Engineer: What is the target, and what is its site like?

Analyst: It is an archaeal holo-[acyl-carrier-protein] synthase, and the site spans strands, loops and neighbouring helices. Every structure and outcome here is a computational estimate, not a measurement.

Engineer: The binder is an antibody Fv, with heavy (HC) and light (LC) chains each numbered sequentially.

Target: MITIGVDIESVTRFRNIPLNENKEFYERVFTQKEIAYCTSKASPAQHFASRFCAKEACVKALLQHDPTWKLDLKHIEVRNDKHGRPSIKVVENTDIELAISMSHSLDTAIATVLATRGKK

Starting design and first reference: VH: EVQLVESGGGLVRPGRSLRLSCTVSGFTFSKYSMSWVRQAPGKGLEWISFIRRKSQGGTKEYAASVKGRFTISRDDSKNIAYLQMNSLKTEDTAVYYCTRLLQITTPDYTVYVIEVWGQGTTVTVSS VL: DIQMTQSPSSLSASVGDRVTITCRTSQDIDDDLAWYQQKPGKAPKLLIFDATRLQTGVPSRFSGSGSGTVFTLTISSLQPEDFAAYYCQQYDRTPFTFGQGTRLEIK

Predicted structure:
């Protein structure tokens, strides 16, 4: 069974809640690696919005496989490889494989997650 | 609330066998992979075996030091993990810890972190 | 097998000090590294996994850094309860291996 999660988010929302004034929110939602990555970029808000979208899309896709899961956004970590390709690392006892695609404009971020039950 | 309680340790002579049990509570056992780690007196830690949860095939892995002599197993209906230790050697003298594994999954691979430790049970192999 | 080497093997420090323990690996393990604390007569306790992620319930004075072959554990302001042995451990591939340990003592 393949499930799909999609999320869309305002980049402006993240511009309006800067990290230095909203530390508890950011530390609850994002890992230290994610915060370091995003703050190293010229437009941190775009990257935070994209990661938030990815986490939310992942939750939506996973809950369709098991609606009883209690999923913590911090346990869903977005990483980028050497080529900038995003991937998801999940701290959860699951057999679900995830694939992600992400995009953004100046004002909007979107993420799509496919979730499939892997063999074994 | 999560508890791992080892039992079955004791004093045995070389060449004999012991079975260790790990009784778990406070979580859904069938959803977790489990492992055993030992610590010889005054020494560091040595991973010796793990068993994957049944949804991942229930497969088993062993350190070279115990392969062929030790067998890990689990009974999900009783919430017990086991370590059968045959052909014991004096080098097997240690505190044995049952551990619960935390899974981390990426698109390319899955790894296991030792998350929760039991209190340990002591095995002494001596003539 | 991946060999794990910790430094220092032991150190003495005072309450309030910043301490750093280093773990070096014989092969690249990405960020598949954990840190454990073990007090005398007790089982080890997970502090950090994935090189930098703090386990739930662990005080924020503990932090981890590094990737590849060099990793550090830092205690930003040492407390009396931080007396323990500390171990790094790789879980990138079997056999899972531990560092030889670092004993932290209060002066």

Does LC D50->A reduce the binder's hold on the target?

Analyst: Yes, the predicted hold is reduced. In CDR-L2, D50 forms salt bridges with target K33 and K89, despite lying near the acidic E77. Alanine cannot pair with those lysines, which may explain why no reliable pose emerges.

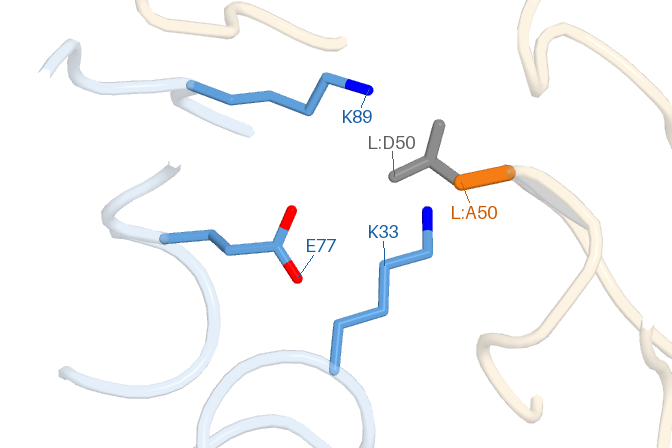
LC D50->A, overlaid on the reference pose near target K33, E77 and K89, with the old side chain gray, the new orange and target residues blue. Only one of the repeated predictions is pictured each time, with dashes for its possible hydrogen bonds; only those that persist from model to model count as bonds in the text.

Engineer: Is the interaction likely to be reinforced by LC D31->H?

Analyst: No, likely undermined. This CDR-L1 aspartate pairs with target K33, R79 and K89. Histidine gives up the negative charge that seems to suit this basic cluster, and the pose becomes uncertain.

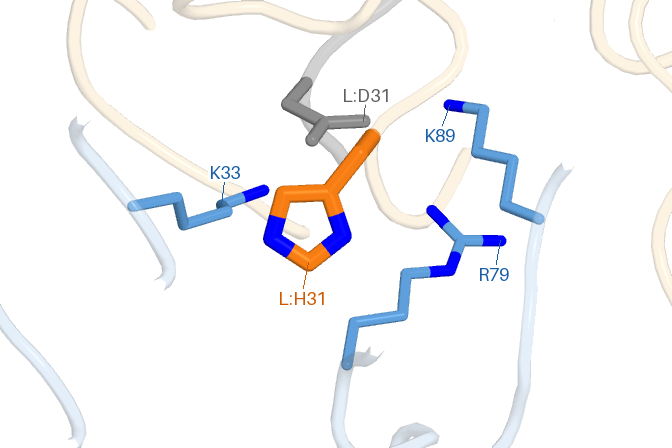
LC D31->H with target K33, R79 and K89.

Engineer: Classify the effect of LC D31->T on binding.

Analyst: Sharply decreased, in the prediction, with no dependable pose. Threonine is near aspartate's size but cannot make its salt bridges, again suggesting that charge matters.

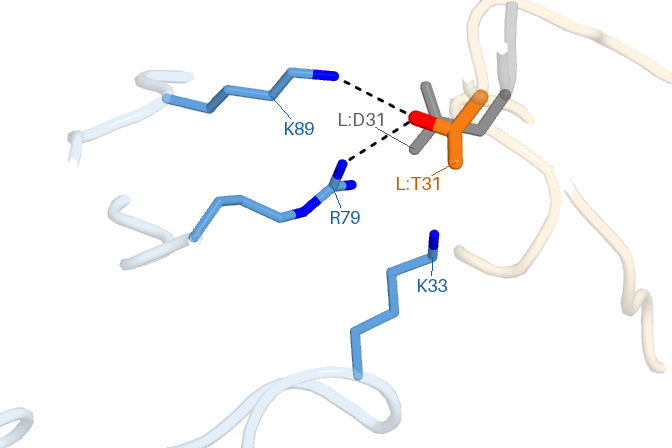
LC D31->T with target K33, R79 and K89.

Engineer: Does HC L101->G loosen the hold?

Analyst: Yes, the modelled hold is much looser, and the pose is unresolved. L101 only grazes target N93, so contacts explain little. Flexible glycine may leave its loop, CDR-H3, less well supported.

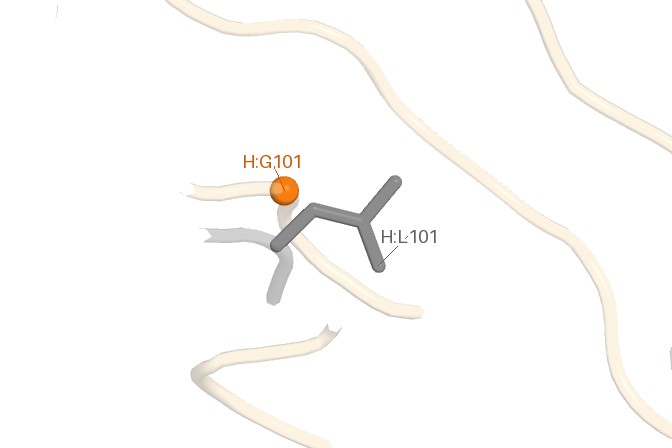
HC L101->G, with no target residue near enough to draw.

Engineer: Is HC T105->K likely to strengthen the interaction?

Analyst: Yes, likely by a wide margin. Lysine keeps this CDR-H3 position's backbone hydrogen bond to target V90 and reaches E97 for a new salt bridge, the probable source of the gain. HC Q103 also adds a hydrogen bond to the target's E92 backbone. This candidate becomes the reference.

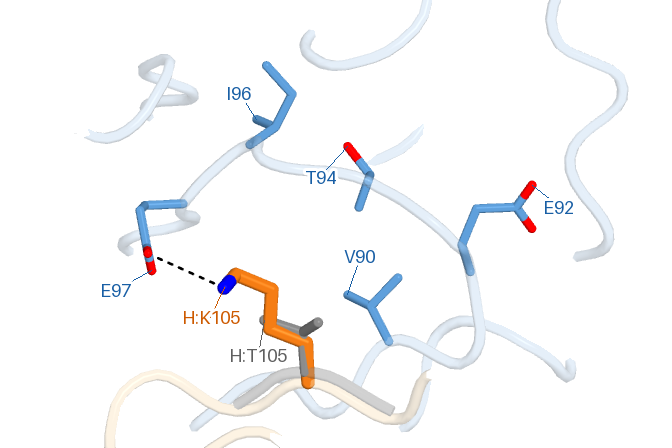
HC T105->K with target V90, E92, T94, I96 and E97.

Engineer: How would you classify HC L102->D?

Analyst: Predicted binding is greatly decreased. This CDR-H3 leucine rests against target V91. Aspartate would put a charge against that nonpolar surface, and no convincing pose remains.

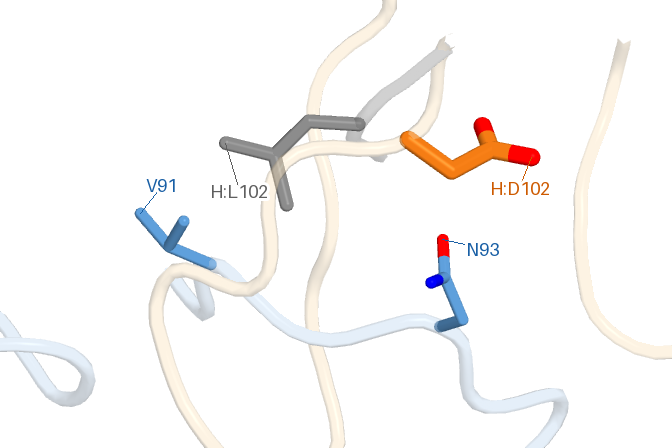
HC L102->D, overlaid on the reference pose near target V91 and N93.

Engineer: Does HC Y32->H/R53->G/S55->D with LC F49->H reduce the hold?

Analyst: Yes, the computed hold falls steeply, leaving no trustworthy pose. In the reference, HC Y32 and R53 lie against target N93, R53 and S55 bond to D95, and LC F49 covers V91. Glycine removes a salt bridge, aspartate could repel D95, and histidine is more polar than phenylalanine, but the blame cannot be apportioned.

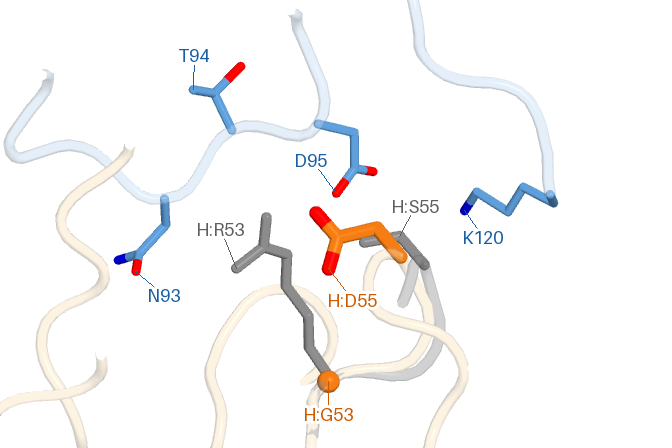
HC R53->G/S55->D, overlaid on the reference pose near target N93, T94, D95 and K120.

Engineer: Is the interaction likely to be reinforced by HC Y32->I with LC D31->E/R53->L/F96->W?

Analyst: Yes, likely reinforced. In CDR-H1, I32 preserves the packing against target N93. LC E31 stays acidic, keeping the salt bridge to K33 but not K89. LC L53 trades arginine's bonds to target E77 and the K74 backbone for packing against K74. LC position 96 makes no lasting contact either way.

Elsewhere, LC T52 gains contact with target Q32, while LC D30 loses R79 and LC D50 loses K33. No single substitution can be credited, and all four enter the reference.

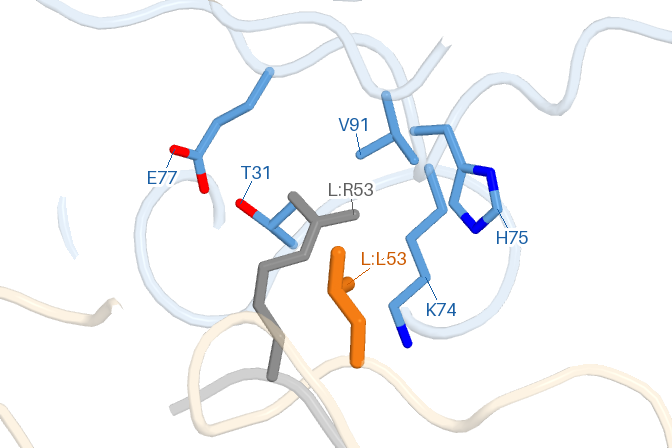
LC R53->L with target T31, K74, H75, E77 and V91.

Engineer: Classify HC S55->T/L101->V/Y109->W with LC T52->Y.

Analyst: Binding is predicted to be strongly decreased, with no credible pose. HC S55 hydrogen-bonds to target D95 and LC T52 touches Q32, while HC L101 and Y109 merely brush N93 and R79. The larger rings may crowd the interface, but these changes cannot be separated.

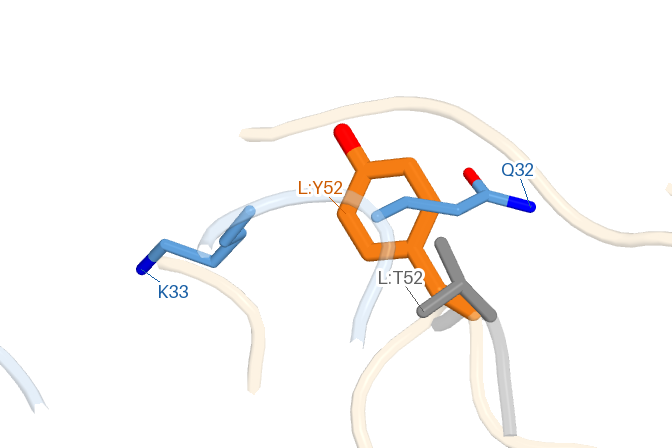
LC T52->Y with target Q32 and K33.

Engineer: Does LC D92->R weaken the hold?

Analyst: No, the predicted hold becomes firmer. Neither side chain at this CDR-L3 position steadily touches the target, but HC P107 gains packing against target I88 and K89. The effect may be indirect, through how CDR-H3 sits. This is the new reference.

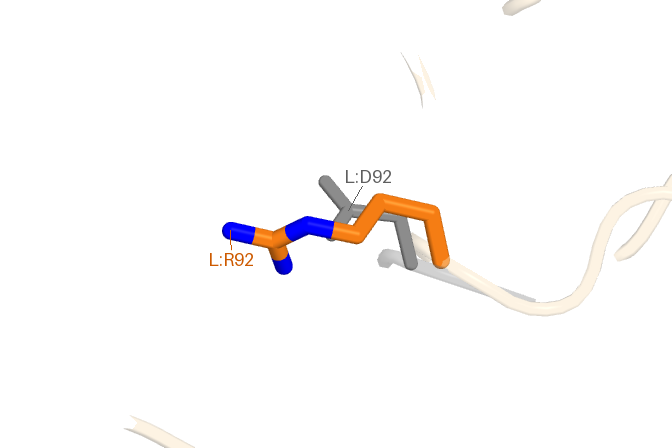
LC D92->R, with no target residue within drawing range.

Engineer: Is HC I104->T likely to reinforce the interaction?

Analyst: No, likely undermined severely, and the pose is no longer clear. I104 in CDR-H3 nestles against target K89 and V91. Smaller, polar threonine probably covers valine and lysine's hydrocarbon stem poorly.

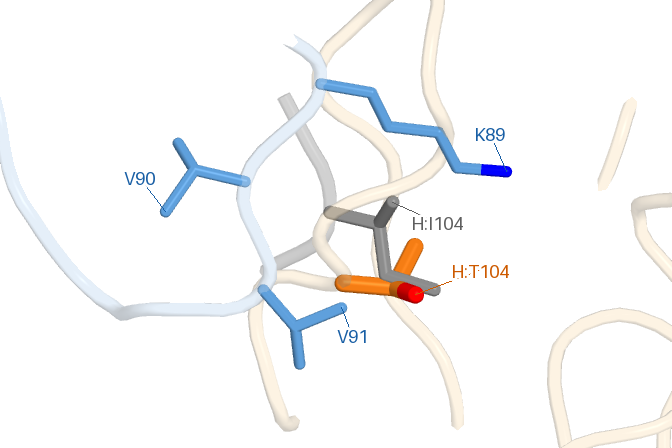
HC I104->T, overlaid on the reference pose near target K89, V90 and V91.

Engineer: How does HC K54->L classify?

Analyst: Decreased, by the estimate. Neither residue at this CDR-H2 position makes a persistent target contact, so the contacts leave the drop unexplained.

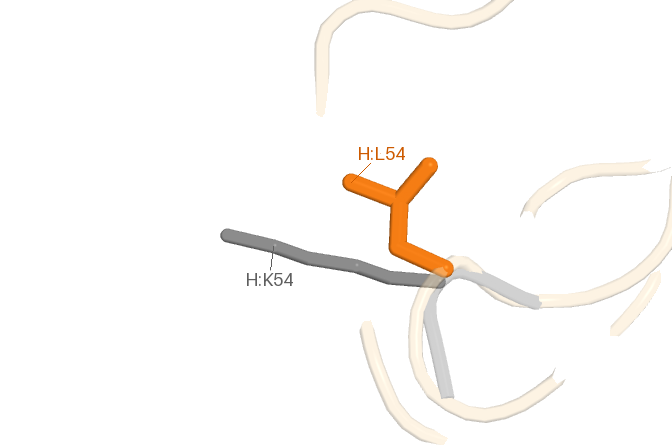
HC K54->L, with no target residue close enough to show.

Engineer: Does HC L101->H reduce the hold?

Analyst: Yes, the expected hold is greatly reduced. The faint touch on target N93 goes, HC R53 loses its bonds to T94 and D95, and HC S55 loses D95. Added packing by HC K105 on target D95 and E97, and LC E31 on K33, does not compensate. As with glycine, this hints that leucine helps position the binder's loops.

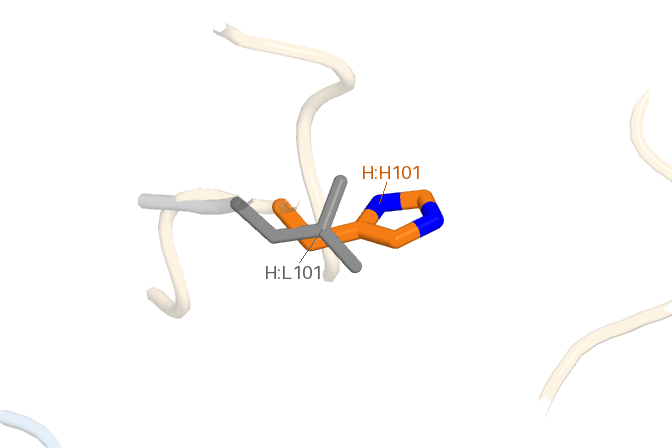
HC L101->H, with no target residue near enough to appear.

Engineer: Is the interaction likely to be reinforced by HC Q56->E?

Analyst: No, likely undermined. Both side chains at this CDR-H2 position only skim target D95, and HC R53 gains packing against T94. Glutamate's negative charge may be unwelcome so near an aspartate.

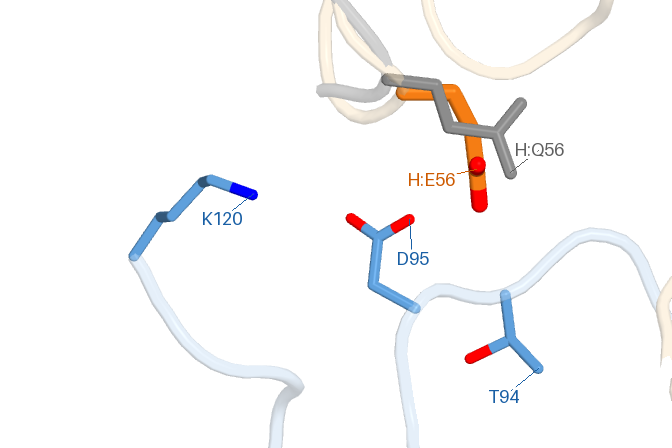
HC Q56->E with target T94, D95 and K120.

Engineer: Which design is best overall?

Analyst: The one carrying HC Y32->I/T105->K and LC D31->E/R53->L/D92->R/F96->W. It is predicted to bind far better than the start, with a confidently modelled interface.

Final design: VH: EVQLVESGGGLVRPGRSLRLSCTVSGFTFSKISMSWVRQAPGKGLEWISFIRRKSQGGTKEYAASVKGRFTISRDDSKNIAYLQMNSLKTEDTAVYYCTRLLQIKTPDYTVYVIEVWGQGTTVTVSS VL: DIQMTQSPSSLSASVGDRVTITCRTSQDIDEDLAWYQQKPGKAPKLLIFDATLLQTGVPSRFSGSGSGTVFTLTISSLQPEDFAAYYCQQYRRTPWTFGQGTRLEIK

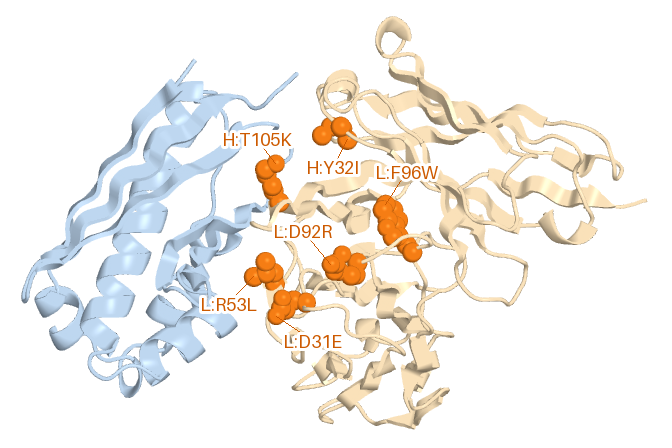
The whole final complex, with the target pale blue, the binder pale orange and side chains that differ from the start as orange spheres.

Engineer: What does this target want from a binder?

Analyst: The predictions favor CDR-H3 lying along the target's strand, with backbone bonds from HC Q103 to E92 and HC K105 to V90. They favor hydrophobic side chains at HC 102 and 104 over target V91, and lysine at HC 105 facing E97. On the basic side they favor acids, with LC E31 meeting target K33 and R79, and LC D50 meeting K89. HC R53 and S55 hold target D95 in the best model, and away from direct contact, HC L101, HC K54 and LC R92 are preferred.

They argue against neutralizing those light-chain acids, putting polar groups against target V91, or adding negative charge near target D95.